The target is a nucleotidyltransferase domain-containing protein from Hydrogenothermaceae.

Target sequence: MELGDKQKVLKMKTSFRKYTKKEYMDMIGKAVERATNGRCIIIFFGSIVGERFSRTSDIDVAVYCGRKLSSYEILKIKEEINKLPILREVDLVDVGSITDIKFIESIMKGKIWKSMPELTKNLKKHLKSLEK

Starting minibinder sequence: GPIYELRSAVRVDAEGNEIPLTGLPPLVMEIPPENVPRLLAALGIPEPEEVFAEVFTDDPDDDDEAEVMLLVDGEHLYFAEFRRVN

Computed backbone of the complex, before any changes:
Amino acid sequence: MELGDKQKVLKMKTSFRKYTKKEYMDMIGKAVERATNGRCIIIFFGSIVGERFSRTSDIDVAVYCGRKLSSYEILKIKEEINKLPILREVDLVDVGSITDIKFIESIMKGKIWKSMPELTKNLKKHLKSLEK
Amino acid sequence: GPIYELRSAVRVDAEGNEIPLTGLPPLVMEIPPENVPRLLAALGIPEPEEVFAEVFTDDPDDDDEAEVMLLVDGEHLYFAEFRRVN
């Protein structure tokens, strides 16, 4: 037995990624853009756009496509996001499905990663319809 | 390059609660892939088979703090906070 008591040298497998806020937003934004064929507004909000983005913060991204998205459409966007090499959780919000005006307003104070003027006008109409 | 001091760490339990790790030894180092074992040792994590490390800094011009997320053996989640010292 040539190696009967050979010490097994276990090499730890290490996957290592290093990201900034901008890199997080660009990766996620591009994934959402692919899943929506570039036809939707994409906004980052929450702590990632503030000074208090920390280790425990989820990444909040909102999409507005001018209407409420179906569950299937939301799933396809989540699938593109889930392909990204990131451990941090990403919370996807469909602005078209929100009825809470204050929540929409807080999202709109975020960083607009992708803007579409016609959809911006549509979003204002959406907000007015919720006031009724 | 940037040299960081370990300031705090937590583990995340099965319910999602952050549980502070106490008694952390001093650790001052750069944060490249080859130093992940030093961090694991400082956190008292014994010989994992697989670690995913994700490092966050605010941006290239504001790297006073670095945060490291560790997923150990696909199951155990840890966070470590570092502050730049140079």
């Amino acid at each position: 037995m040539e190696l009967g008591d050979k010490q097994k040298v276990l090499k730890m497998k290490t996957s290592f990624r290093k990201y900034t806020k901008k890199e997080y937003m660009d990766m996620i934004g591009k994934a959402v853009e692919r899943a929506t064929n570039g036809r939707c507004i994409i906004i980052f909000f929450g702590s990632i756009v503030g000074e208090r983005f920390s280790r425990t913060s989820d990444i909040d991204v909102a999409v507005y496509c001018g209407r409420k998205l179906s569950s299937y459409e939301i799933l396809k966007i989540k699938e593109e996001i889930n392909k990204l090499p990131i451990l941090r959780e990403v919370d996807l919000v469909d602005v078209g499905s929100i009825t809470d005006i204050k929540f929409i307003e807080s999202i709109m104070k975020g960083k607009i990663w992708k803007s579409m003027p016609e959809l911006t006008k549509n979003l204002k109409k959406h907000l007015k319809s919720l006031e009724k | 390059g940037p040299i960081y001091e370990l300031r705090s760490a937590v583990r995340v339990d099965a319910e999602g609660n952050e549980i502070p790790l106490t008694g952390l030894p001093p650790l001052v180092m750069e944060i490249p892939p080859e130093n992940v074992p030093r961090l694991l040792a400082a956190l008292g994590i014994p010989e994992p088979e697989e670690v995913f490390a994700e490092v966050f800094t605010d941006d290239p011009d504001d790297d006073d703090e670095a945060e490291v997320m560790l997923l150990v053996d696909g199951e155990h989640l840890y966070f470590a906070e570092f502050r730049r010292v140079n």

All structures and binding effects described here are computed predictions, not experimental measurements.

## Candidate 1: P33E

Mutant P33E shows enhanced predicted binding and becomes the reference. In the binder's first helix, proline rests against target F16, while glutamate touches both F16 and T14. The longer, more flexible side chain probably helps by covering more of this target strand, since its charge finds no salt-bridge partner.

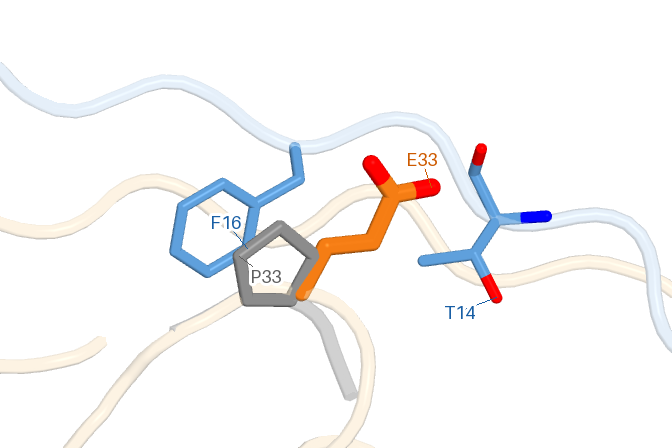
P33E beside target T14 and F16, with the old side chain gray, the new one orange and target residues blue. Only one of the repeated predictions is pictured each time, with dashes for its possible hydrogen bonds; the text counts only contacts that most of the models share.

## Candidate 2: I31L and E81R

Together, I31L and E81R are expected to weaken binding greatly, and the model cannot place the binder reliably. In the reference, binder loop residue I31 makes a backbone hydrogen bond to target K18, and E81 in strand 5 forms a salt bridge with target R55. An arginine facing R55 would plausibly be repelled, though this pair cannot separate the two mutations.

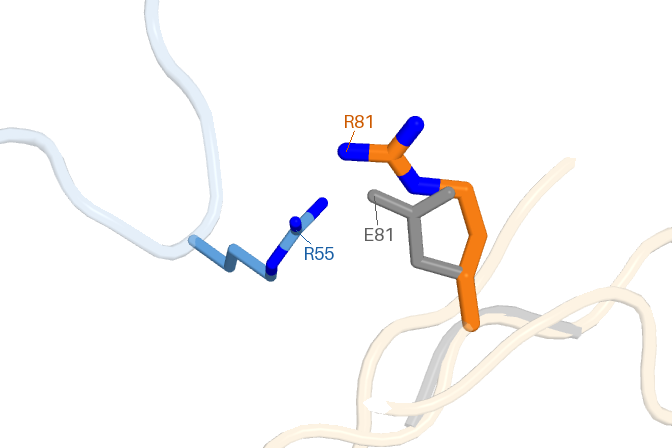
E81R overlaid on the reference pose, beside target R55.

## Candidate 3: E81Q

For the E81Q variant, predicted binding is far worse, with no dependable model of the complex. Glutamine has roughly the size of glutamate and can still hydrogen-bond, but it cannot form the salt bridge to target R55. This suggests that the negative charge itself matters here.

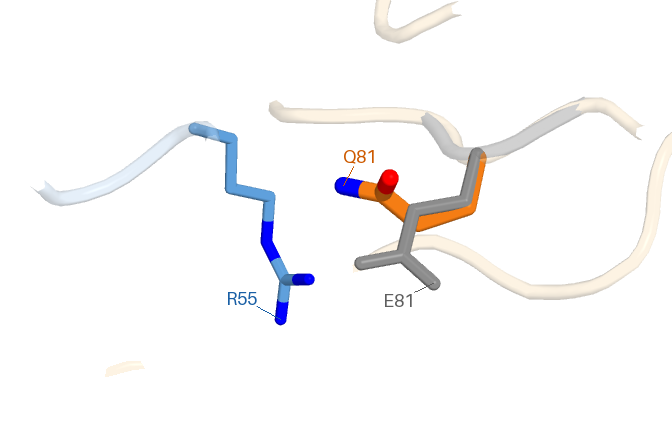
E81Q and target R55, shown on the reference pose.

## Candidate 4: E33V

Mutant E33V roughly preserves predicted binding, and the reference keeps E33. Valine touches target T14 and F16 as glutamate does, which supports the idea that this site rewards contact more than charge. Elsewhere, binder E18 loses its packing against target T56, and binder D58 its packing and backbone hydrogen bond with target K21, at no evident net cost.

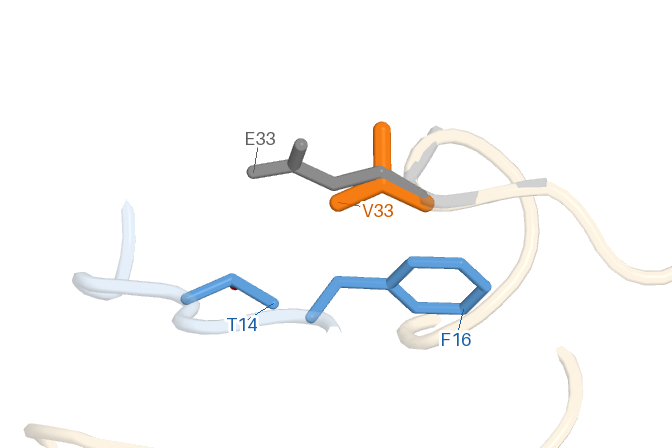
E33V beside target T14 and F16.

## Candidate 5: E54P and D58Q

E54P with D58Q is expected to weaken binding sharply, leaving the binder's placement uncertain. Binder E54, in strand 3, lies against target Y19, Y24, I86 and L87 and hydrogen-bonds to Y24 and the L87 backbone. Proline cannot make those bonds and may distort the strand. In the following loop, D58Q removes the charge that pairs with target K21, so either mutation could contribute.

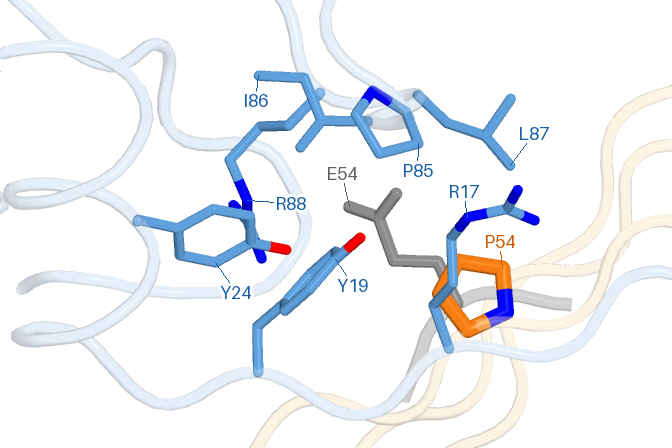
E54P overlaid on the reference pose, among target residues including Y19, Y24, I86 and L87.

## Candidate 6: E33F

The E33F variant is predicted to bind far worse, and no reliable bound arrangement emerges. Glutamate and valine both fit against target T14 and F16, so hydrophobicity alone is unlikely to be the problem. A large, rigid ring may need more room than there is between the binder helix and the target strand.

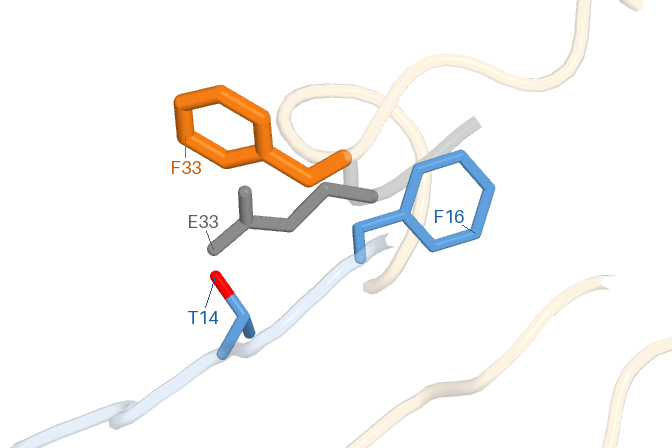
E33F with target T14 and F16.

## Candidate 7: E54M

Mutant E54M has greatly diminished predicted binding, without a convincing docked structure. Methionine is long enough to pack among the target's tyrosines and aliphatic residues, but cannot reproduce glutamate's hydrogen bonds to Y24 and the L87 backbone. Despite its hydrophobic neighbours, this position appears to need a polar tip.

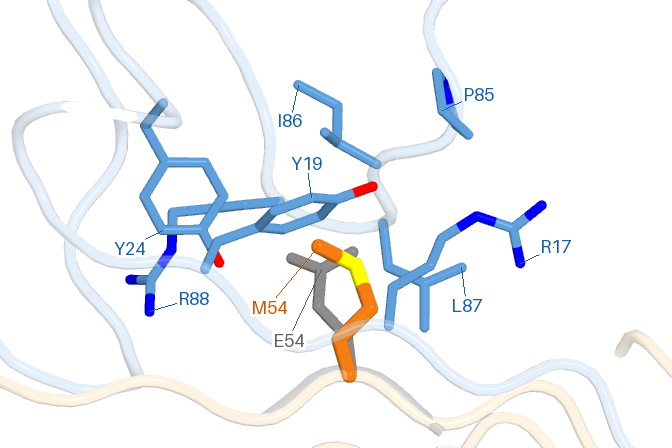
E54M on the reference pose, with target residues including Y19, Y24 and L87.

## Candidate 8: F56N

F56N is expected to weaken binding. The phenylalanine in binder strand 3 nestles against target T20, K21, Y24 and F53, whereas asparagine only grazes Y19, F53 and R88. Binder D58 also stops packing against target K21. A small polar group seems a poor substitute for a ring on this partly aromatic patch.

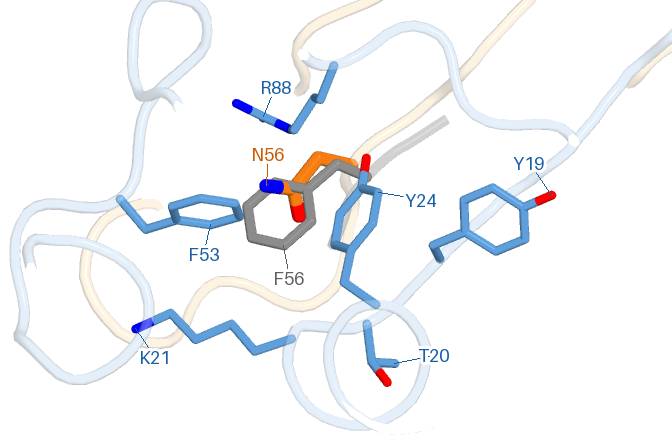
F56N among target Y19, T20, K21, Y24, F53 and R88.

## Candidate 9: E18L and V55I

For the variant with E18L and V55I, modelled binding is worse. Leucine at binder position 18, in strand 2, still touches target T56 but gives up the salt bridge to R55. Isoleucine at position 55, in strand 3, retains valine's packing against target F16 and K18 and its backbone hydrogen bonds. The lost salt bridge is the likelier cause, although neither mutation is tested alone.

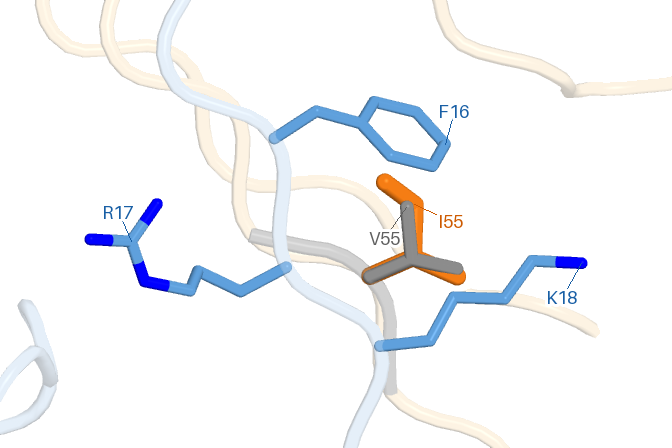
V55I beside target F16, R17 and K18.

## Candidate 10: M69Q

Mutant M69Q leaves predicted binding about the same, so M69 stays. Methionine in binder strand 4 leans on target L87, while glutamine merely brushes L87 and R88. This hydrophobic contact apparently contributes little: a residue can touch the target without being essential.

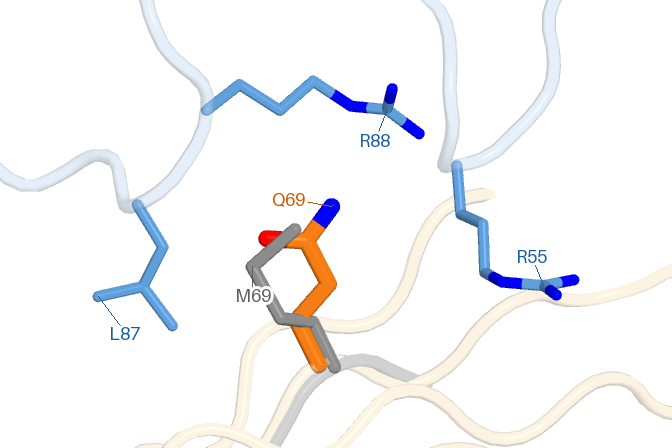
M69Q near target R55, L87 and R88.

## Candidate 11: A53Y

A53Y is expected to weaken binding severely, and the model finds no trustworthy fit. The backbone of binder A53 hydrogen-bonds to target S15 and R17, helping to pair strand 3 with the target's strand. Such pairing requires the chains to approach closely, and a bulky tyrosine probably gets in the way.

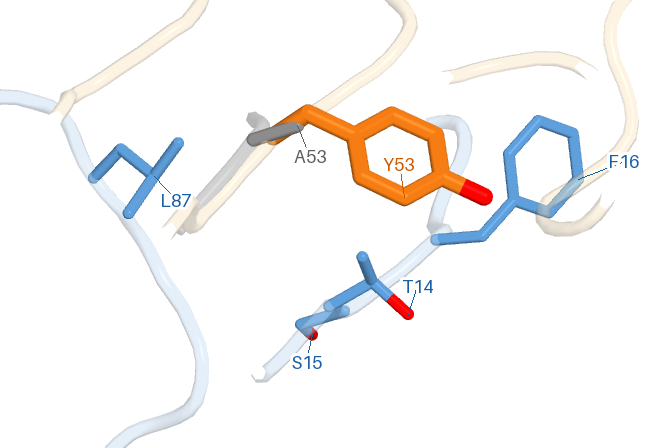
A53Y with target T14, S15, F16 and L87.

## Candidate 12: V55K

For the V55K variant, computed binding is far worse. Lysine keeps the packing against target F16 and K18 and the backbone bonds to R17 and Y19. However, binder D58 loses its salt bridge and packing with target K21, and binder E33 loses contact with target T14. A positive charge beside target K18 may unsettle this basic stretch, and lysine also favors strands less than valine does.

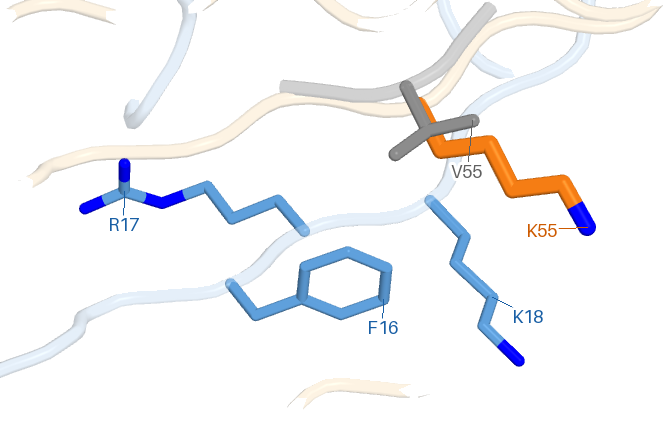
V55K beside target F16, R17 and K18.

## Candidate 13: F52V

Mutant F52V shows greatly enhanced predicted binding and becomes the reference, with P33E retained. Valine in strand 3 touches target S15 and L87, just as phenylalanine does. The gains appear at binder E54, which adds packing and a salt bridge with target R17, plus a hydrogen bond to the R88 backbone. Residues two apart on a strand point the same way, so removing the ring plausibly gives E54 and target R17 room to meet.

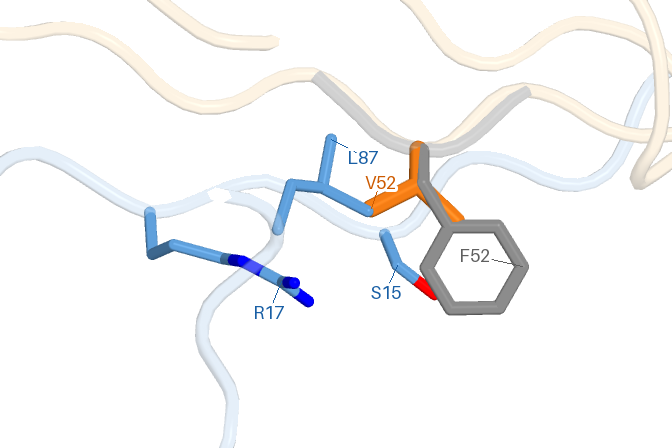
F52V beside target S15, R17 and L87.

## Candidate 14: S8D

S8D is expected to leave binding essentially as is, and the reference is unchanged. Serine in binder strand 1 makes no consistent contact, whereas aspartate forms a salt bridge with target R55. That arginine already pairs with binder E18 and E81, so another acid may add too little to outweigh the cost of crowding negative charges.

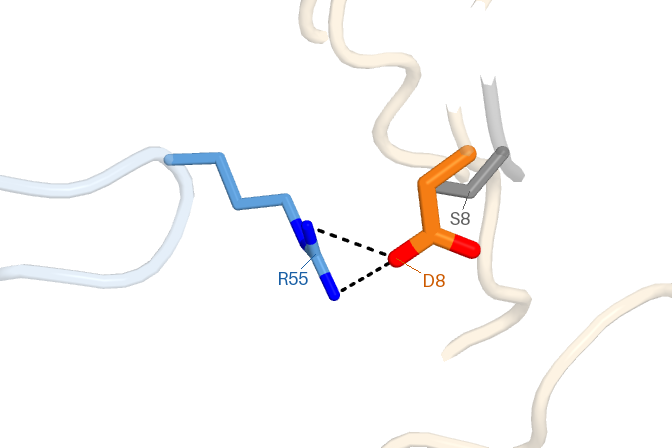
S8D beside target R55.

## Candidate 15: E54D

The E54D variant is predicted to bind far worse, with no well-defined complex. Aspartate keeps the charge but is one methylene group shorter. It probably cannot span the distances to target R17, Y24 and the backbone of L87 and R88. Taken with E54M, this suggests that the site needs both the carboxylate and its reach.

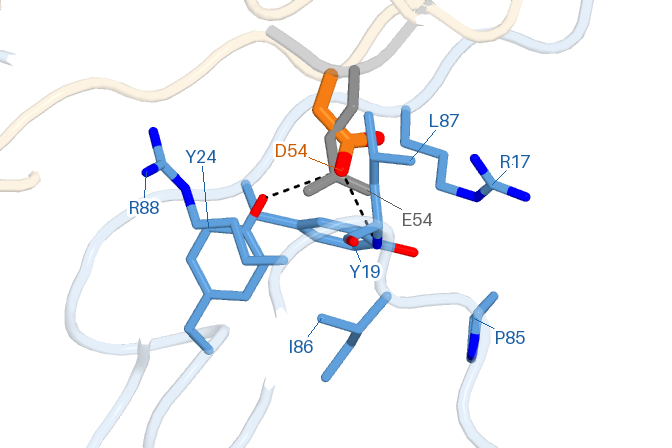
E54D overlaid on the reference pose, among target residues including R17, Y24, L87 and R88.

## Candidate 16: S8D and F79V

The mutant with S8D and F79V shows enhanced predicted binding and becomes the reference. Binder D8 again pairs with target R55, and V79 in strand 5 keeps phenylalanine's contact with that arginine. Binder V10 now also packs against R55, binder E18 hydrogen-bonds to target T56, and binder A53 touches target F16, while binder E54 loses its bond to the target R88 backbone. Since S8D alone changes little, the gain likely comes from F79V, either by itself or together with D8. The smaller side chain may let its neighbours close around the arginine.

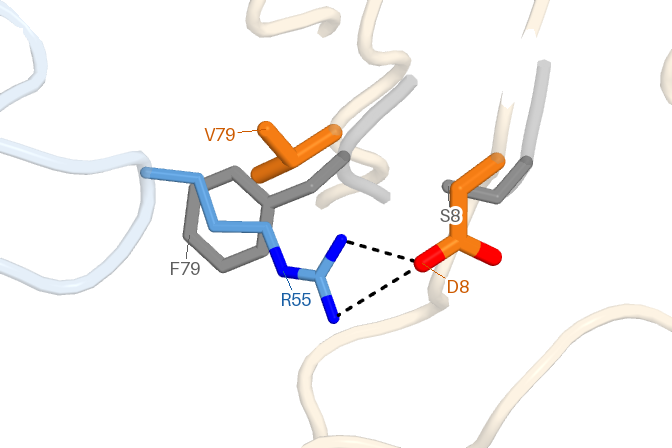
F79V and S8D around target R55.

## What the target wants

Candidate 16 is the best design overall. It carries S8D, P33E, F52V and F79V, has a confidently modelled interface, and is predicted to bind far better than the starting minibinder.

Final sequence: GPIYELRDAVRVDAEGNEIPLTGLPPLVMEIPEENVPRLLAALGIPEPEEVVAEVFTDDPDDDDEAEVMLLVDGEHLYVAEFRRVN

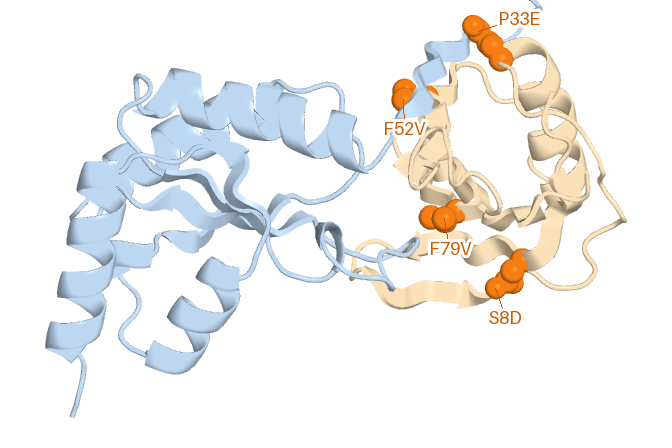
The whole final complex, with the target pale blue, the binder pale orange and side chains that differ from the start as orange spheres.

The predictions favor a binder whose strand 3 and flanking loops pair, backbone to backbone, with the target from K13 to K21. Along that binder strand they prefer a compact valine at 52, a small alanine at 53, glutamate at 54, valine at 55 and an aromatic ring at 56.

Around target R55, they favor acidic binder residues, most clearly E81 and probably E18, along with valine at 79 in combination with D8. Against target T14 and F16, binder position 33 does well with either glutamate or valine, while position 69, near target L87, accepts methionine or glutamine.

The changes to avoid, according to the predictions, are large rings at binder positions 33 and 53, lysine at 55, a small polar residue at 56, loss of the charge at 81, and shortening or neutralizing E54. At 52 and 79, the preferred designs use a smaller side chain that keeps its own contacts and appears to leave room for those of its neighbours.